The target is a heavy-metal-associated domain-containing protein from Mycetocola, possibly a single domain of it. The site spans a helix, neighboring strands and loops, and the binder is an antibody Fv.

Target sequence: MGLKTTLLTITGMHNSFCVNKILREFEALDGVTAEVDLASGRARVLASEDTDQGALVTAVSNAGYSAAVVAI

Starting design: VH: EVQLVESGGGLVQPGGSLRLSCAASGFYISLKYMNWVRQAPGKGLEWVGQILNIMKDGTTHYAESVKGRFTISRDDSKNSLYLQMNSLKTEDTAVYYCARSFNEDSPMKYWGQGTTVTVSS VL: DIVMTQTPLSLSVTPGQPASISCKSSQSLLASNGLTQLNWVLQKPGQSPQRLIYEVSVRSSGVPDRFSGSGSGTDFTLKISRVEAEDVGVYYCMQSLSPPTFGQGTKLEIK

Structure prediction before any mutation:
């Protein structure tokens, strides 16, 4: 099974509680794991290669923040 | 539809060995932190150890009570988690659960149904 | 290891009445990310454990709002506002710092 790394830029994070809200939304996605860095405003997401990148952006949006894919 | 199914439990004599398996479905085991937790008869829960996800290179951690005797591994191609138990003691008698957590500070969210290990003469 | 101490160890409650379980940790459960890693796990009779509450007060999906968690530092409480028959089981507090440890459990029964 192939895995793919997606890098996201996230705007609107101010503290660890923001990070935790985003991580909770990623936790709901069984096919992903993620690390979120508050200082850089970035998330590194590892997922199966059939995972829709839009679902990753939507997860951040559901937490109340905006995300964009940075690297392909 | 996340499911965890433990197997491999049984009766073993003190000093013996046993290998437990946990088959995962509905997710890729390599993406999550996987844990073993046990419950001795009539007792509470005791964490046994964990294997971290592929981003953490599958690093393992163990409770002091099992360190050096138990080994956690996983086989990503079979989507399965293993607990190799060596030098078993009567104190290791318990129901063993595998459980999934999201990251190193998260509690176990999904639990299997357990498999019973009895260490007795 | 962080020692988790629960009181009471057994609780018998009339249906519809509240219940309260205390959990004390031997040290602060505040993680470096600013979140307190205190969780509650329920094991119903004959069933596997299930996550009930995490991060002190956040209910897991599907957990009724009659369950609430509170506390800070080393003192934490689980409350059930109106106990129902389906709530019987053993409640464990659990800290998820390294290494994870559980309280002794509190057996909830209906009288």
């Amino acid at each position: 099974m192939g895995l793919k790394t997606t890098l996201l830029t996230i705007t609107g994070m101010h503290n660890s509680f923001c990070v935790n809200k985003i991580l909770r939304e990623f936790e709901a996605l069984d096919g992903v794991t993620a690390e979120v860095d508050l200082a850089s405003g970035r998330a590194r997401v590892l997922a199966s290669e059939d995972t829709d990148q839009g679902a990753l952006v939507t997860a951040v949006s559901n937490a109340g923040y905006s995300a964009a894919v940075v690297a392909i | 539809e996340v499911q965890l199914v433990e197997s491999g439990g049984g009766l073993v004599q003190p000093g013996g060995s046993l290998r437990l398996s946990c088959a995962a479905s509905g997710f890729y085991i390599s993406l999550k932190y996987m844990n073993w937790v046990r419950q001795a008869p009539g007792k509470g829960l005791e964490w046994v150890g964990q294997i971290l996800n592929i981003m953490k290179d599958g690093t393992t951690h163990y409770a002091e009570s099992v360190k050096g005797r138990f080994t956690i591994s996983r086989d990503d191609s079979k989507n399965s988690l293993y607990l190799q138990m060596n030098s078993l003691k009567t104190e290791d008698t318990a129901v063993y659960y595998c459980a999934r957590s999201f990251n190193e500070d998260s509690p176990m969210k999904y639990w299997g149904q357990g498999t019973t290990v009895t260490v007795s003469s | 290891d962080i020692v988790m101490t629960q009181t009471p160890l057994s609780l018998s409650v009339t249906p519809g009445q509240p219940a309260s379980i205390s959990c004390k940790s031997s040290q602060s459960l505040l993680a470096s990310n600013g979140l307190t890693q205190l969780n509650w796990v329920l094991q119903k009779p004959g069933q596997s454990p299930q996550r009930l509450i995490y991060e002190v007060s956040v209910r897991s999906s599907g957990v009724p709002d009659r369950f609430s968690g509170s506390g800070s530092g080393t003192d934490f409480t689980l409350k059930i506002s109106r106990v129902e028959a389906e709530d019987v089981g053993v409640y464990y507090c659990m800290q998820s710092l390294s290494p994870p440890t559980f309280g002794q459990g509190t057996k909830l029964e209906i009288k």

All structures and outcomes here are computed, and none has been measured. Binder residues are marked VH or VL and numbered sequentially along each chain.

At the start, the VH loops cover the target's strands around Thr33 and its loop at Asp30, while VL faces the target helix from Ser16 to Glu27.

Round 1. What does VH Phe102→Ile, in CDR-H3, do to the starting design?

Result: Predicted binding is reduced, so the mutation is dropped. Phenylalanine rests against target Phe26, Glu27 and Thr33, whereas isoleucine keeps only Glu27. The smaller, branched side chain seems unable to span helix and strand.

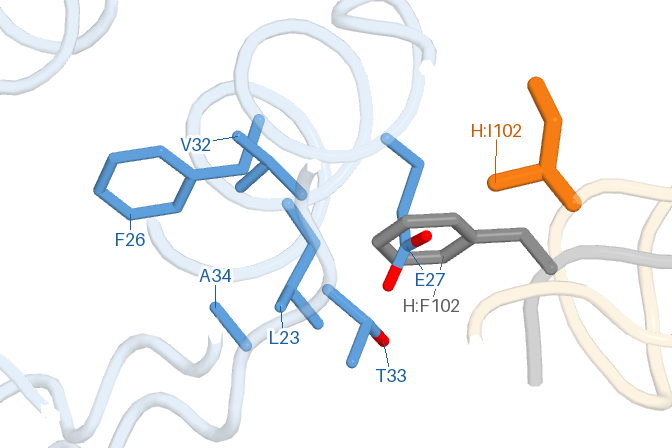
VH Phe102→Ile, with the old side chain gray, the new one orange, and target residues including Phe26, Glu27 and Thr33 blue. In every panel, a dashed line is a polar contact in that particular model; the text follows the consensus of the predictions, so the two can differ.

Round 2. How does the design respond to VH Ile29→Val in CDR-H1 with VL Ser60→Asp in CDR-L2?

Result: The pair is favored by the calculation and becomes part of the best design so far. Neither position holds a lasting contact with the target before or after, so the contacts do not explain the gain.

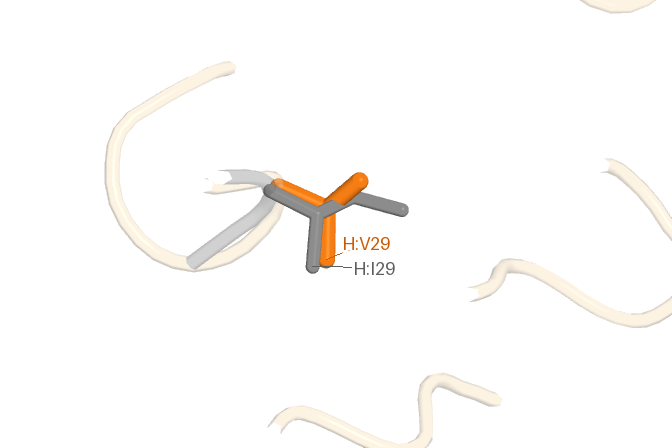
VH Ile29→Val, with no target residue near enough to draw.

Round 3. What follows from VH Leu31→Val in CDR-H1 and the framework mutation VL Tyr54→Trp?

Result: This is a predicted loss, and neither is kept. VH Leu31 contacts target Leu3, Gly31, Thr33 and Leu46. Valine picks up target Val32 but gives up Gly31, Leu46 and a backbone hydrogen bond to Thr33. VL Trp54 retains target Arg24 and adds Glu27. The shorter valine is a plausible cause, though it is not tested alone.

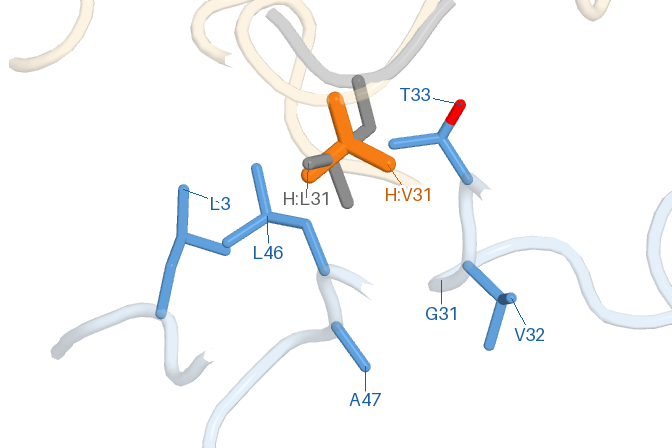
VH Leu31→Val among target Leu3, Gly31, Val32, Thr33 and Leu46.

Round 4. What if CDR-H3 takes both VH Arg100→Lys and VH Phe102→Arg?

Result: The pair is strongly disfavored and discarded. The original residues supply a salt bridge to target Asp30 and packing around target Phe26, respectively. The mutant cannot be placed reliably on the target, so its contacts are unknown.

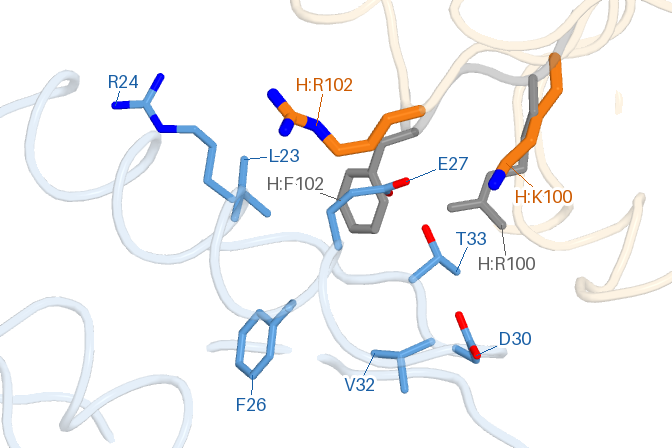
VH Arg100→Lys and Phe102→Arg, shown with target Phe26, Glu27, Asp30 and Thr33.

Round 5. How does VH Ser106→Leu, also in CDR-H3, fare?

Result: Predicted binding is greatly improved, making this the best design so far. Serine only grazes target Glu27, while leucine lies against Leu23, Arg24 and Glu27. VH Phe102 now meets target Leu23 too. Charged side chains have nonpolar stems, and leucine probably benefits from covering these along with the target's leucine.

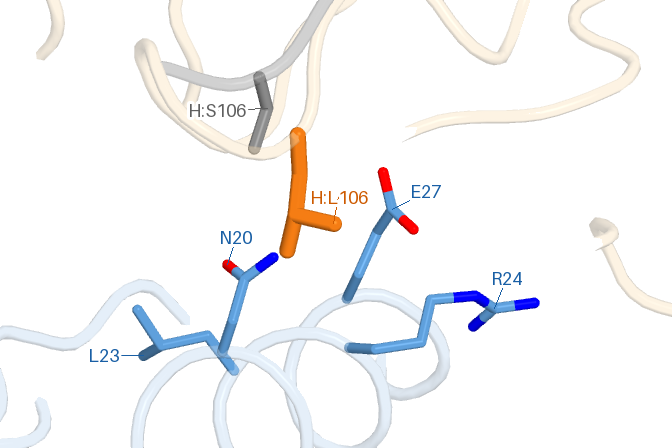
VH Ser106→Leu beside target Asn20, Leu23, Arg24 and Glu27.

Round 6. What is the effect of VL Leu35→Tyr in CDR-L1?

Result: The variant is expected to be a weaker binder, so leucine stays. Leucine touches target Ser16, Phe17 and Asn20, but tyrosine retains only Asn20. Its rigid ring may fit this end of the helix less well.

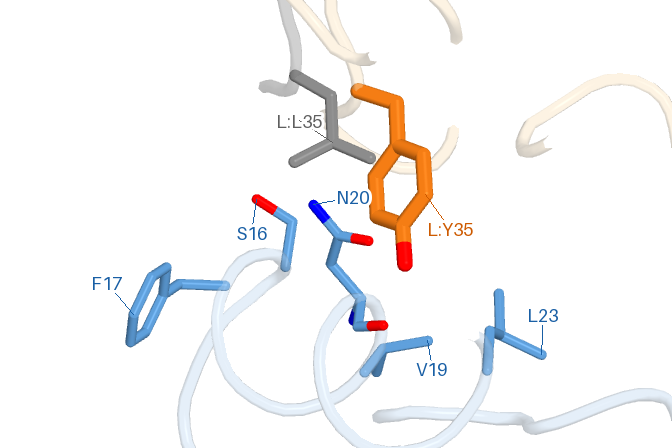
VL Leu35→Tyr near target Ser16, Phe17 and Asn20.

Round 7. What happens with VH Leu106→Ser and, in CDR-L1, VL Leu30→Val?

Result: A large predicted loss rules the pair out. Serine surrenders the packing on target Leu23 and Arg24 and hardly reaches Glu27. VL position 30 has no persistent target contact either way. Given round 5, losing VH Leu106 is the likely cause.

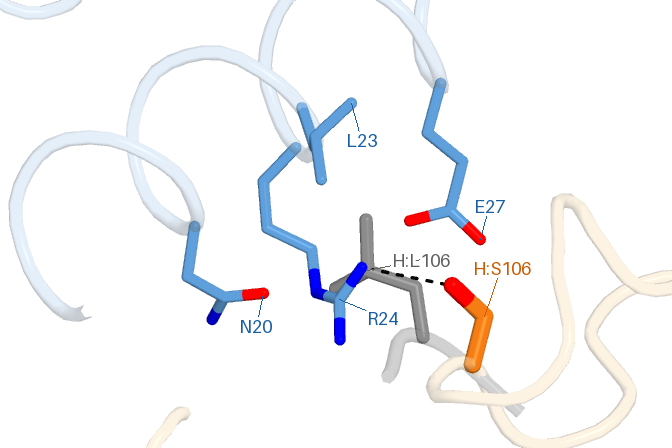
VH Leu106→Ser facing target Leu23, Arg24 and Glu27.

Round 8. Where do VH Tyr28→Asn, in CDR-H1, and VL Leu35→Ile leave the design?

Result: Predicted binding is essentially unchanged, and neither is adopted. Asparagine loses tyrosine's contacts with target Met1 and Ser48, while isoleucine holds target Ser16 and Phe17 but not Asn20. New contacts elsewhere, including VH Asp105 against target Asn20, may compensate.

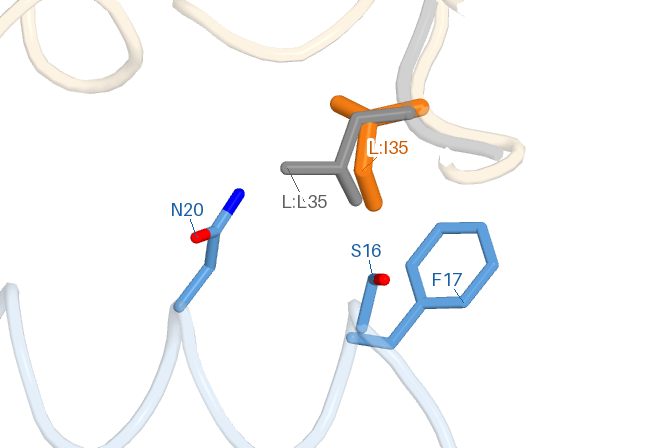
VL Leu35→Ile with target Ser16, Phe17 and Asn20.

Round 9. What comes of VH Leu106→Phe with VH Tyr110→Phe, both in CDR-H3?

Result: The calculation finds little difference, and the best design so far stands. VH Phe106 keeps leucine's target partners and adds Asn20, although VL Leu35 loses target Ser16. VH position 110 merely brushes target Asp30 in both forms. The helix appears to accept either large nonpolar residue at VH position 106.

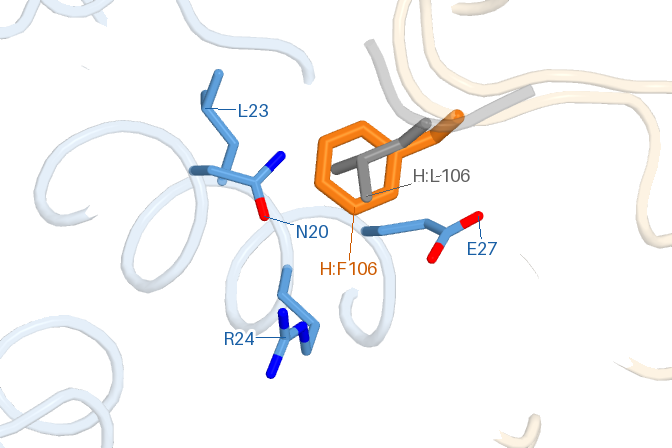
VH Leu106→Phe alongside target Asn20, Leu23, Arg24 and Glu27.

Round 10. How does VH Lys32→Ser, in CDR-H1, compare?

Result: Predicted binding is sharply reduced, and lysine is retained. Lysine donates a hydrogen bond to the backbone of target Val32, whereas serine makes no stable target contact. VH Phe27 also loses target Asp30. The lysine's reach probably helps anchor CDR-H1.

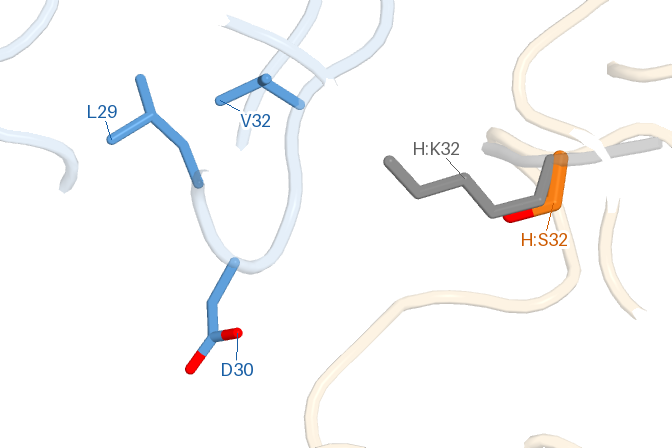
VH Lys32→Ser near target Leu29, Asp30 and Val32.

Round 11. What does VH Met55→Arg do in CDR-H2?

Result: It is disfavored by the calculation and set aside. Methionine lies across target Thr33, Glu35, Arg44 and Leu46. Arginine forms a salt bridge with Glu35 but loses Thr33 and brings its positive charge close to Arg44. VH Lys56 meanwhile loses its own bridge to target Glu35, so the mutation seems to trade one ion pair for another while adding repulsion.

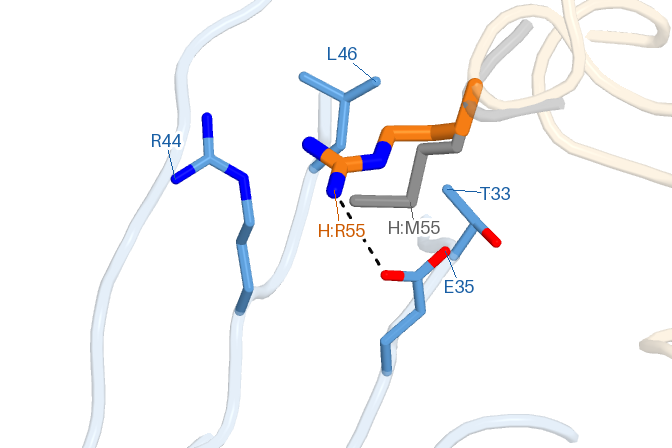
VH Met55→Arg over target Thr33, Glu35, Arg44 and Leu46.

Round 12. What about VH Leu31→Tyr together with VH Phe102→Tyr?

Result: The variant is expected to be a much weaker binder and is rejected. Both original residues pack around target Thr33, but no trustworthy arrangement emerges for the mutant. Added bulk or buried hydroxyl groups could be responsible, and neither mutation can be singled out.

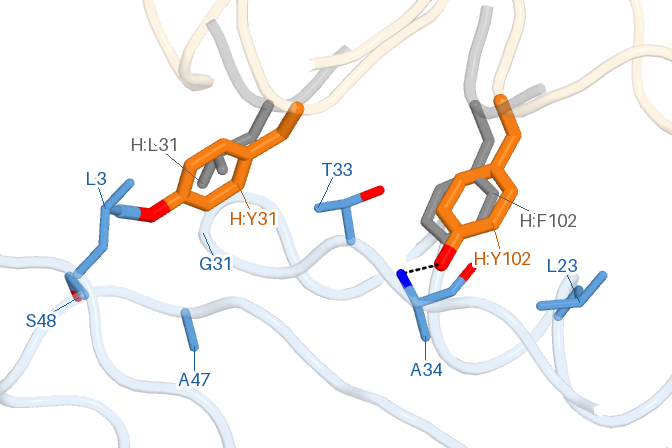
VH Leu31→Tyr and Phe102→Tyr, shown with target Leu3, Leu23, Gly31 and Thr33.

Round 13. How do VH Lys56→Asn in CDR-H2 and VL Gly34→Pro in CDR-L1 fare?

Result: They give a predicted loss and are not carried forward. Neutral asparagine forfeits the salt bridge to target Glu35. Proline gains contact with target Ser16, while VH Leu106 loses target Arg24. The missing charge, a stiffer loop or both may matter.

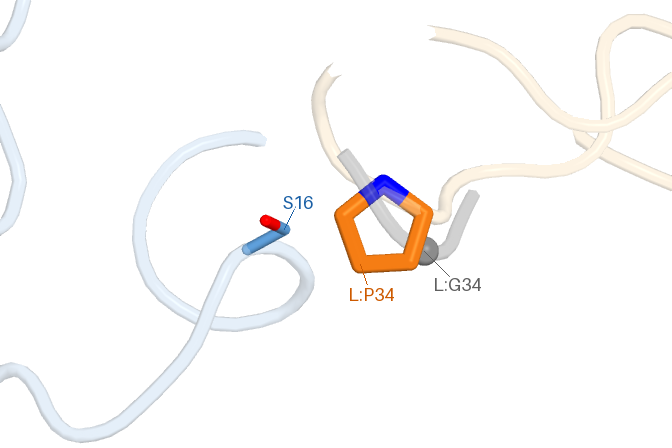
VL Gly34→Pro next to target Ser16.

Round 14. What does VH Phe102→Ile do now that VH Leu106 is present?

Result: The calculation strongly disfavors it, and phenylalanine remains. Isoleucine touches target Arg24 and Glu27 but abandons Leu23, Phe26 and Thr33. VH Val2 and Phe27 also lose target Asp30, and VH Leu31 loses target Leu3, suggesting that the ring helps seat the wider VH surface.

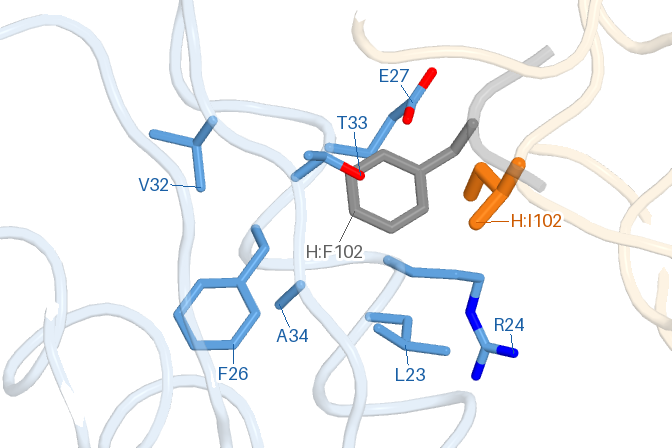
VH Phe102→Ile amid target Leu23, Arg24, Phe26, Glu27 and Thr33.

Round 15. What follows when VH Phe102→Leu is combined with VL Leu35→Thr?

Result: Predicted binding is greatly reduced, so both are dropped. VH Leu102 keeps target Glu27 and Thr33 but misses Leu23 and Phe26. VL Thr35 keeps target Ser16 and exchanges Phe17 and Asn20 for Val19. Each position loses an aromatic partner, and either could contribute.

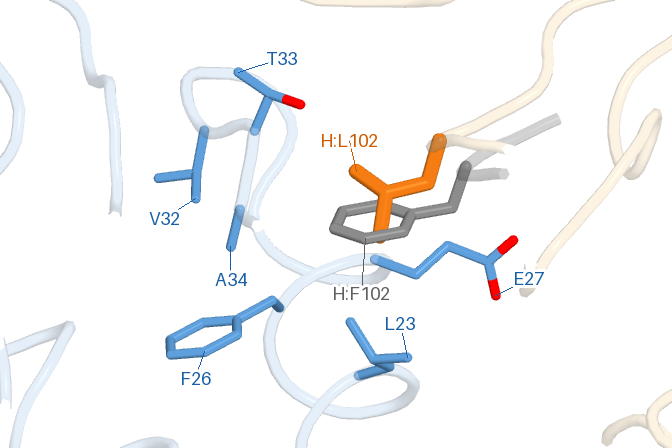
VH Phe102→Leu with target Leu23, Phe26, Glu27 and Thr33.

Round 16. How does the design respond to VH Tyr28→Pro with VL Pro100→Tyr in CDR-L3?

Result: The pair brings a predicted gain, and both mutations are kept. VH Pro28 only skims target Met1, Gly31 and Ser48, where tyrosine rested on Met1 and Ser48. VL position 100 has no sustained target contact in either form. VH Leu31 adds target Ala47, perhaps because proline reshapes CDR-H1, but neither mutation can take sole credit.

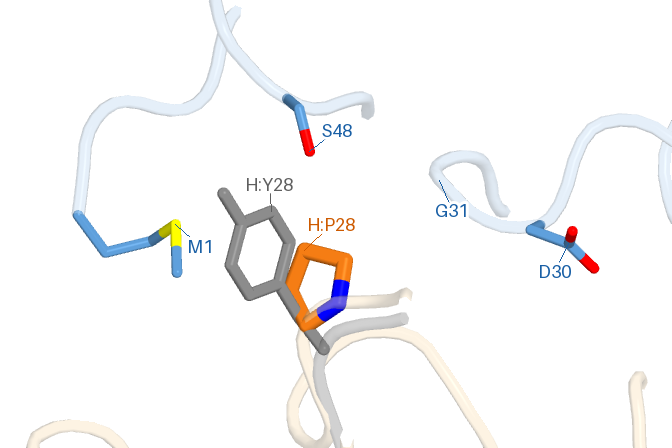
VH Tyr28→Pro near target Met1, Asp30, Gly31 and Ser48.

The round 16 design is the best overall, with predicted binding far improved over the start. It carries VH Tyr28→Pro, Ile29→Val and Ser106→Leu, plus VL Ser60→Asp and Pro100→Tyr. In its confidently modelled interface, VL Asp60 forms a salt bridge with target Arg24 that was absent in round 2.

Final design: VH: EVQLVESGGGLVQPGGSLRLSCAASGFPVSLKYMNWVRQAPGKGLEWVGQILNIMKDGTTHYAESVKGRFTISRDDSKNSLYLQMNSLKTEDTAVYYCARSFNEDLPMKYWGQGTTVTVSS VL: DIVMTQTPLSLSVTPGQPASISCKSSQSLLASNGLTQLNWVLQKPGQSPQRLIYEVSVRDSGVPDRFSGSGSGTDFTLKISRVEAEDVGVYYCMQSLSPYTFGQGTKLEIK

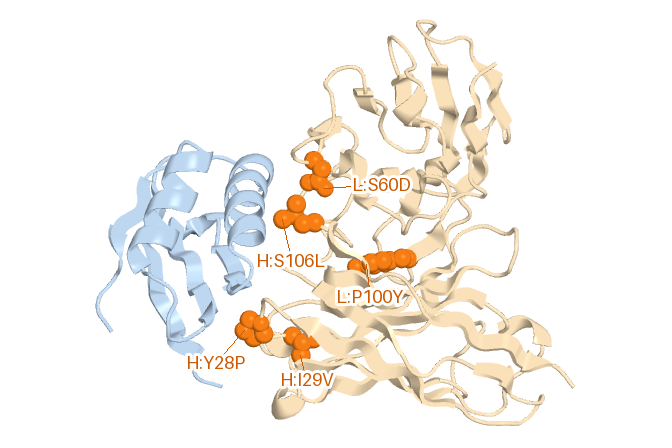
The whole final complex, with the target pale blue, the binder pale orange and side chains that differ from the start as orange spheres.

Against this target, the predictions favor nonpolar packing supported by polar anchors. Along the helix, they prefer phenylalanine at VH 102 to span target Leu23, Phe26 and the strand's Thr33, a large nonpolar residue such as leucine at VH 106, and a leucine-sized aliphatic residue at VL 35. Over the strands, they support keeping VH Leu31 and the flexible, neutral VH Met55. The clearest polar anchor is VH Lys32, which reaches the target backbone. The favored design also keeps salt bridges from VH Arg100 to target Asp30 and from VH Lys56 to target Glu35, though neither is tested alone.

The predictions argue against serine at VH 32 or 106, isoleucine at VH 102, tyrosine at VL 35, and arginine at VH 55 beside target Arg44. Every other replacement of VH Phe102 or Leu31 also comes with a predicted loss, though always alongside a second mutation.